The target was a bacterial DUF2442 domain-containing protein.

Target sequence: MIISPKKVWFDEDSMWVGLNDARVIGVPLAWFPRLLNATVAERERFELSAFGIHWEHLDEDISVEGLLAGQGDLTRTPIKVA

Starting antibody Fv, numbered sequentially along each chain: VH: QVQLQQSGAELVRPGTSVKISCKASGYTFTNKAIGWVKQRPGHGLEWIGDIDPLNGRINYNEKFKGKATLTADTSSSTAYMQLSSLTSEDSAVYFCATGRRRSRYWGQGTTLTVSS VL: DIQMTQSSSSFSVSLGDRTTITCKASEDISGYVAWFQQKPGNAPRLLISGASTLQTGVPSRFSGSGSGKDYTLSITSLQTEDVATYYCQQTAKLPLTFGGGTKLEIK

Modelled complex:
Amino acid sequence: MIISPKKVWFDEDSMWVGLNDARVIGVPLAWFPRLLNATVAERERFELSAFGIHWEHLDEDISVEGLLAGQGDLTRTPIKVA
Amino acid sequence: QVQLQQSGAELVRPGTSVKISCKASGYTFTNKAIGWVKQRPGHGLEWIGDIDPLNGRINYNEKFKGKATLTADTSSSTAYMQLSSLTSEDSAVYFCATGRRRSRYWGQGTTLTVSS
Amino acid sequence: DIQMTQSSSSFSVSLGDRTTITCKASEDISGYVAWFQQKPGNAPRLLISGASTLQTGVPSRFSGSGSGKDYTLSITSLQTEDVATYYCQQTAKLPLTFGGGTKLEIK
């Protein structure tokens, strides 16, 4: 069975992904600088696929397979450090 | 309508530098990184690097560090790539493209010929 | 660097046939794959992102699949306008890397 996102929501620091197998994954927004720096409206404008979560306007695609493996955005350095 | 318009073809001598421009229109310039790609016959496509106009961050492919310098001017919505110390190996078509994971919009390409 | 290998450099295919193009990554790329079509004299055209997400304006005869290290682009019912070179690209980590390309030709 392909593990797919069913719903996505945000709080101040995190993105939460409900999966089709009933699990919920929470990850820091800092893993995804384009999401961290987006407005609330921009962040909420996503589409779901069998594979992941997609933001056309932010040029961001997040793989559920990657989230389950504990991956952040390996193509970008986090904006904040400490 | 999103467009990336690149500067025209260049014919230059070895040892010189060239600066290729990529003017963006039809979207908010800071919302997408601008990546650069080299294409030579027989060598396919090589990613040179990208620049993120939102925060000014630049990433280079290690292969192109010291060869390519990426800049962006948000006031003109234009990204630039300077290639220095040109050799015949730099003769190629160079493309700019939006984004990293979804490079949907591409410039038309700029042909660089380095000739002695 | 993640190496992307397209096992065939060219195919000759009949009109109307189904064609698959494969791409293998040197490490797990978690579905972070894009597929491009390029015709001579033109920039690459994005067909598929995220391994399987078809881009707006791309005919539904194109599809993508795969996971882990192994990915495919499929074209059903090949048309004359599909004659091109096809590249995979991993978008999982920097530097972004392309496969060597697969040229489709008509028999």
């Amino acid at each position: 069975m392909i593990i797919s996102p069913k719903k996505v929501w945000f709080d101040e620091d995190s993105m939460w992904v409900g999966l089709n197998d009933a699990r919920v994954i929470g990850v820091p927004l800092a893993w995804f600088p384009r999401l961290l720096n987006a407005t609330v409206a921009e962040r909420e404008r996503f589409e779901l696929s069998a594979f992941g979560i997609h933001w056309e306007h932010l040029d961001e695609d997040i793989s559920v397979e990657g989230l389950l493996a504990g991956q952040g955005d390996l193509t970008r350095t986090p904006i904040k450090v400490a | 309508q999103v467009q990336l318009q690149q500067s025209g073809a260049e014919l230059v001598r070895p040892g010189t530098s060239v600066k290729i421009s990529c003017k963006a229109s039809g979207y908010t310039f800071t919302n997408k990184a601008i990546g650069w790609v080299k294409q030579r016959p027989g060598h396919g496509l090589e990613w040179i690097g990208d620049i993120d106009p939102l925060n000014g961050r630049i990433n280079y492919n290690e292969k192109f560090k010291g060869k390519a310098t990426l800049t962006a001017d948000t006031s003109s919505s234009t990204a630039y790539m300077q290639l220095s110390s040109l050799t015949s190996e730099d003769s190629a078509v160079y493309f700019c493209a939006t984004g990293r994971r979804r490079s949907r919009y591409w410039g038309q390409g700029t042909t660089l010929t380095v000739s002695s | 660097d993640i190496q992307m290998t397209q096992s065939s450099s060219s195919f000759s295919v009949s009109l109307g046939d189904r064609t698959t193009i494969t791409c293998k990554a040197s490490e797990d790329i978690s579905g972070y794959v894009a597929w491009f079509q390029q015709k001579p004299g033109n920039a690459p055209r994005l067909l598929i992102s995220g391994a399987s997400t078809l881009q707006t304006g791309v005919p539904s005869r194109f599809s993508g699949s795969g996971s882990g290290k192994d990915y495919t682009l499929s074209i059903t019912s090949l048309q004359t306008e599909d004659v091109a070179t096809y590249y995979c690209q991993q978008t999982a980590k920097l530097p972004l890397t392309f496969g060597g390309g697969t040229k489709l030709e008509i028999k």

All structures and binding effects described here were computed rather than measured.

The first candidate combined VL G31T in CDR-L1 with VL L94Y in CDR-L3. The glycine had only grazed target F51 and E65, while the leucine had rested against target T75. This binder was predicted to far outbind the starting design. The threonine packed against F51 and E65 and hydrogen-bonded to target S63, and the tyrosine covered target L74 as well as T75. Both plausibly filled out the interface, although their contributions could not be separated. Both were carried forward.

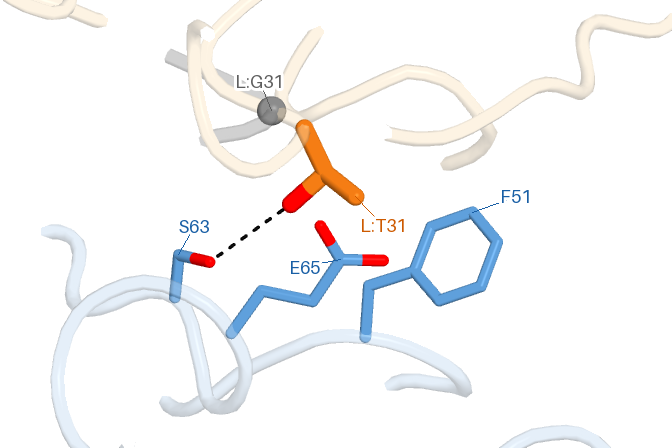
VL G31T is shown beside target F51, S63 and E65, with the old side chain gray, the new one orange and target residues blue. Each close-up shows one of several predicted models, with close polar atoms joined by dashes; the text counts only contacts that most of the models share.

The next candidate carried VH L54D in CDR-H2, where the leucine had no stable target contact in the best design so far. The prediction marked it as a far worse binder. The aspartate found no stable partner either, so the contacts did not explain the loss. Leucine stayed.

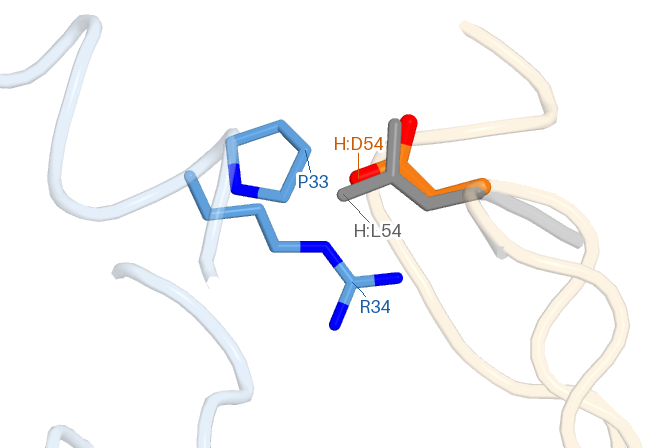
VH L54D is shown near target P33 and R34, with the earlier binder overlaid on the new pose.

VL S30L replaced a CDR-L1 serine that lay against target E65 and hydrogen-bonded to target Q71 and, through its backbone, S63. Compared with the best design so far, its predicted binding was better. Leucine kept the backbone bond and packed against target E65, G66, A69 and Q71. Covering this small helical patch apparently outweighed the lost bond to Q71, and the substitution was kept.

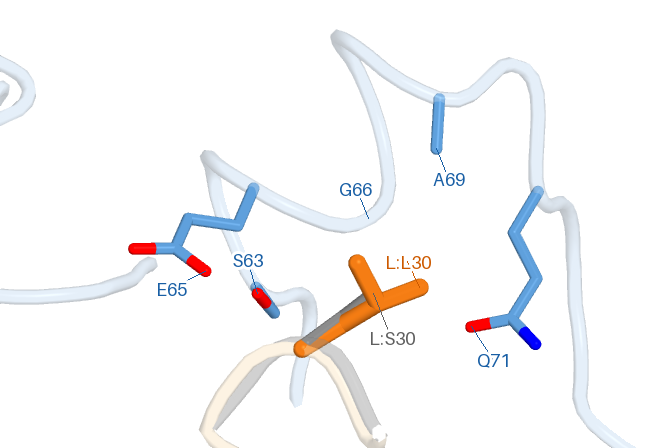
VL S30L is shown with target S63, E65, G66, A69 and Q71.

VL K93R exchanged a CDR-L3 lysine that only brushed target L74. The computed effect on binding was stabilizing. Arginine hydrogen-bonded to target Q71, perhaps helped by its longer reach, and the backbone of VH A33 gained a bond to target D59. This candidate became the best design so far.

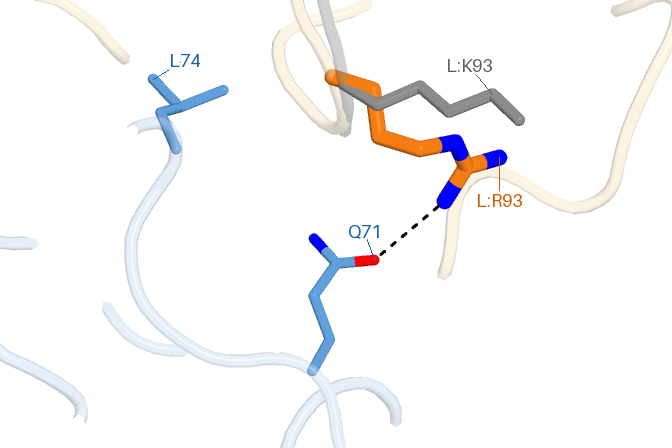
VL K93R is shown with target Q71 and L74.

VH A33R then altered that CDR-H1 alanine, whose only contact was the backbone bond to target D59. The resulting binder was predicted to outperform the best design so far. Arginine retained the bond and added both a salt bridge to D59 and a hydrogen bond to its backbone. These gains seemed to outweigh the nearby positive charge of target R34 and the loss of the bond between VL R93 and target Q71. VH L54 also settled against R34, and VH R102 against target H54. The substitution was carried forward.

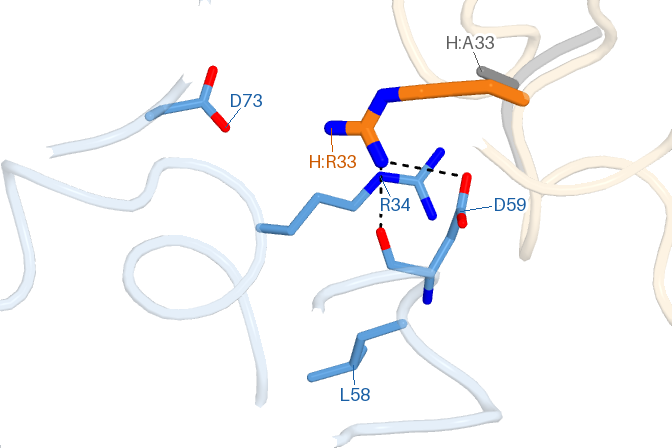
VH A33R is shown with target R34, L58, D59 and D73.

VH R104N removed a CDR-H3 arginine that formed a salt bridge with target E56. The prediction suggested a neutral change. Asparagine hydrogen-bonded to the same glutamate, which VH K32 and R102 had also been pairing with, so a further positive charge was probably dispensable. With no clear gain, arginine was retained.

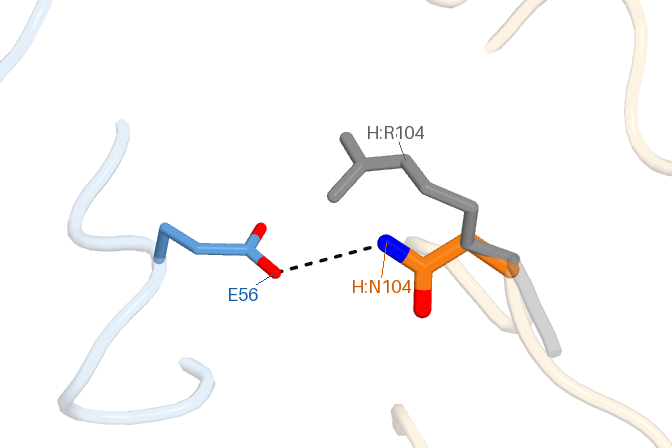
VH R104N is shown with target E56.

Another candidate paired VH R104W, at the same salt bridge, with VL T53K, at a CDR-L2 threonine that scarcely reached target S49. Its predicted binding was far worse than that of the best design so far. No reliable bound arrangement emerged. A bulky indole may have suited the surroundings of target E56 less well than arginine or asparagine, but the lysine could equally have been responsible. Neither was kept.

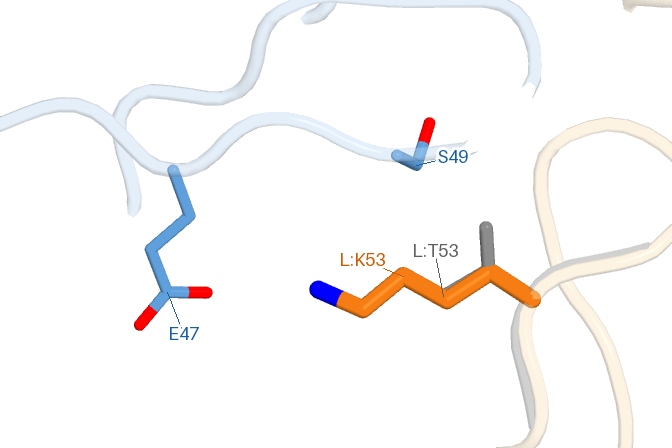
VL T53K is shown near target E47 and S49, with the variant placed on the earlier design's pose.

VH K32H and VH R101H were introduced together. The CDR-H1 lysine had packed against target D59 and engaged target E56 through a salt bridge and a bond to its backbone. The CDR-H3 arginine had lain against target D61 and L74 and hydrogen-bonded to the D61 backbone. The pair was computed to be strongly destabilizing for binding. VH H32 lost the salt bridge, VH H101 kept only the packing on D61, and VH R100 lost its salt bridge to target E60. Histidine, shorter and mostly uncharged, was probably a poor match for this acidic surface, though neither substitution could be blamed alone. Both were dropped.

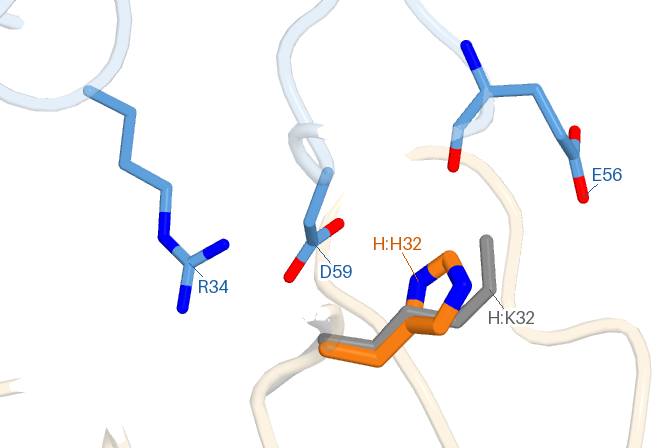
VH K32H is shown with target R34, E56 and D59.

VH R101W changed only the arginine lying against target D61 and L74. This binder was predicted to fall far short of the best design so far and was set aside. Its placement on the target was uncertain, but the result suggested that bulk could not replace a flexible, positively charged hydrogen-bond donor.

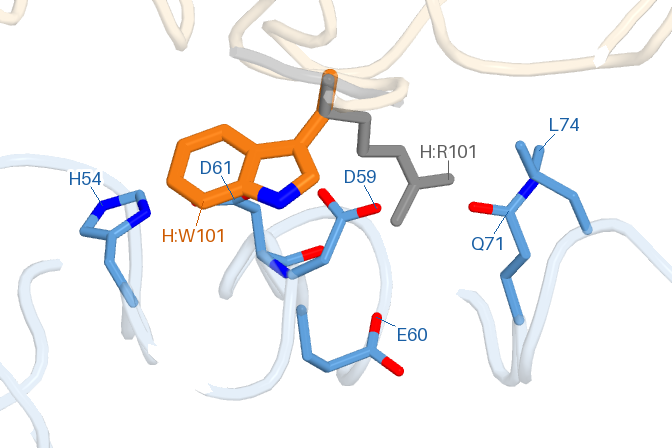
VH R101W, placed on the earlier design's pose, is shown with target H54, D59, E60, D61, Q71 and L74.

VH R101G removed the same side chain altogether. The prediction again indicated a far worse binder, with no dependable pose. Since glycine could hardly crowd the site, the arginine's own charge and contacts probably mattered, although a loosened loop may have contributed. Arginine stayed.

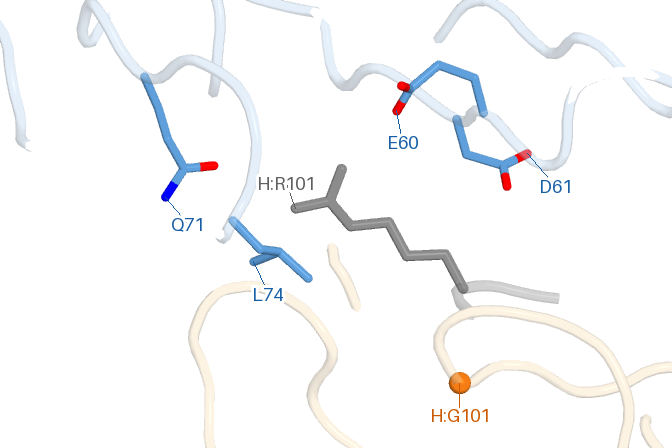
VH R101G, placed on the earlier design's pose, is shown with target E60, D61, Q71 and L74.

VH R101N was then combined with VH N31L, at a CDR-H1 asparagine that packed against target H57 and bonded through its backbone to target R34. Against the best design so far, predicted binding was far worse, and the complex could not be modelled with confidence. The result fitted a need for arginine at VH position 101 but left the leucine's effect unknown. Both substitutions were discarded.

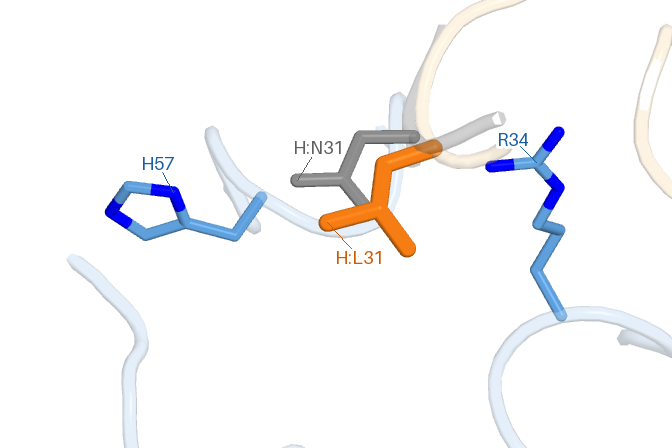
VH N31L, placed on the earlier design's pose, is shown with target R34 and H57.

VH D52N neutralized the CDR-H2 aspartate that formed a salt bridge with target R34. The computed verdict was a large destabilization of binding. Asparagine made only glancing contact with R34, and the backbone bond from VH T30 to that residue disappeared. New salt bridges from VH R101 to target E60 and D73 did not compensate. Because the two side chains are nearly the same size, the negative charge was probably what counted. Aspartate was retained.

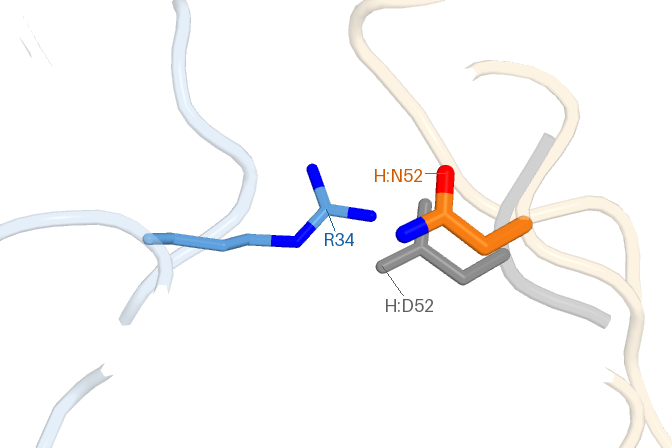
VH D52N is shown with target R34.

VH R102N replaced a CDR-H3 arginine that packed against target H54 and D61 and formed salt bridges with target E56 and D61. The binder was predicted to underperform the best design so far. Asparagine hardly reached either acid, presumably lacking the length and charge to span them, and was not adopted.

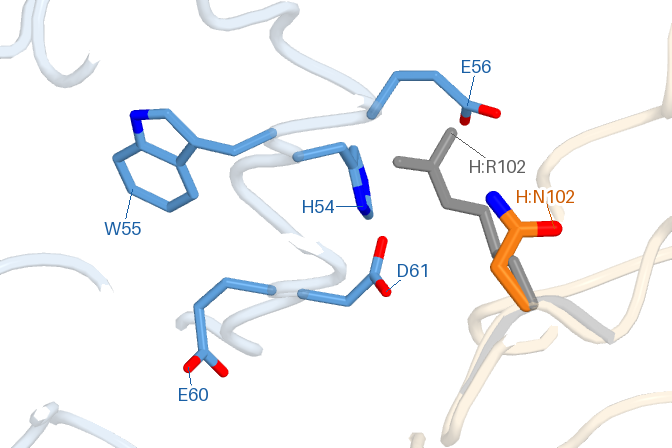
VH R102N is shown with target H54, W55, E56, E60 and D61.

VL Y94K exchanged the tyrosine resting on target L74. It was predicted to be a far worse binder. Lysine made a backbone-to-backbone bond with L74, packed against target T75 and hydrogen-bonded to target T77. However, VH R100 lost its contacts with target E60 and L74, and VH L54 left target R34. The new polar contacts apparently could not replace nonpolar cover over L74, and tyrosine stayed.

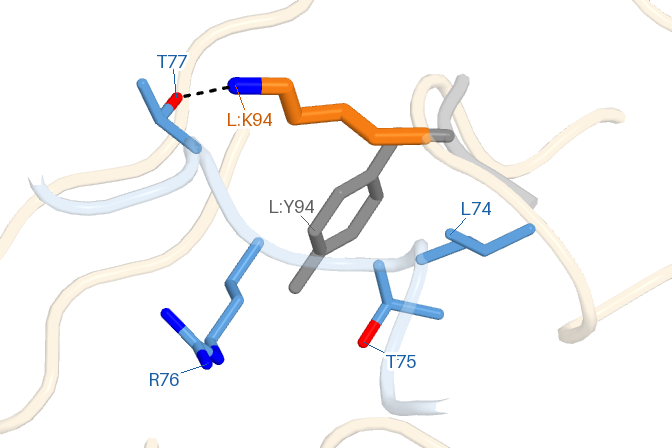
VL Y94K is shown with target L74, T75, R76 and T77.

VH G99M added a side chain to a CDR-H3 glycine that just skimmed target D59. Its predicted binding was far below that of the best design so far, and no trustworthy pose was found. Methionine may have crowded D59 or distorted the adjoining run of arginines. Glycine was kept.

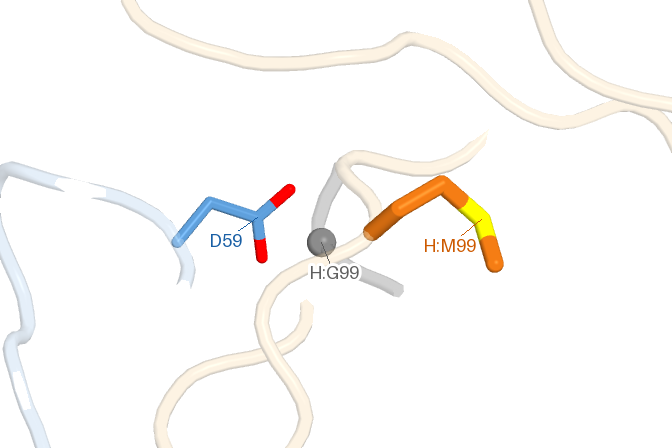
VH G99M, placed on the earlier design's pose, is shown with target D59.

The best design overall carried VH A33R and VL S30L, G31T, K93R and L94Y. It had a confidently modelled interface and was predicted to bind far better than the starting design.

Final sequence: VH: QVQLQQSGAELVRPGTSVKISCKASGYTFTNKRIGWVKQRPGHGLEWIGDIDPLNGRINYNEKFKGKATLTADTSSSTAYMQLSSLTSEDSAVYFCATGRRRSRYWGQGTTLTVSS VL: DIQMTQSSSSFSVSLGDRTTITCKASEDILTYVAWFQQKPGNAPRLLISGASTLQTGVPSRFSGSGSGKDYTLSITSLQTEDVATYYCQQTARYPLTFGGGTKLEIK

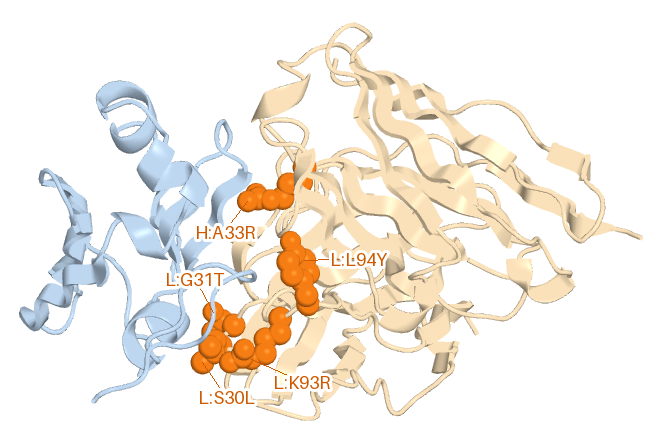
The final complex is shown with the target pale blue, the binder pale orange and side chains that differ from the start as orange spheres.

The predictions favored long, positively charged side chains facing the target's acidic E56, D59, E60, D61 and D73. VH K32, R33, R100, R101 and R102 filled this role, with arginine at VH 101 appearing especially hard to replace, whereas VH 104 tolerated a neutral hydrogen-bond donor. Target R34 called for the opposite charge, supplied by VH D52.

On the light chain, the predictions favored close packing: leucine at VL 30 against the target helix around G66 and A69, and, as a pair, threonine at VL 31 by target F51 and S63 and tyrosine at VL 94 over target L74. Arginine was preferred to lysine at VL 93, although its bond to target Q71 did not persist. The predictions argued against replacing VH R101 or R102 with uncharged residues, neutralizing VH D52, enlarging VH G99, or placing aspartate at VH 54 or lysine at VL 94.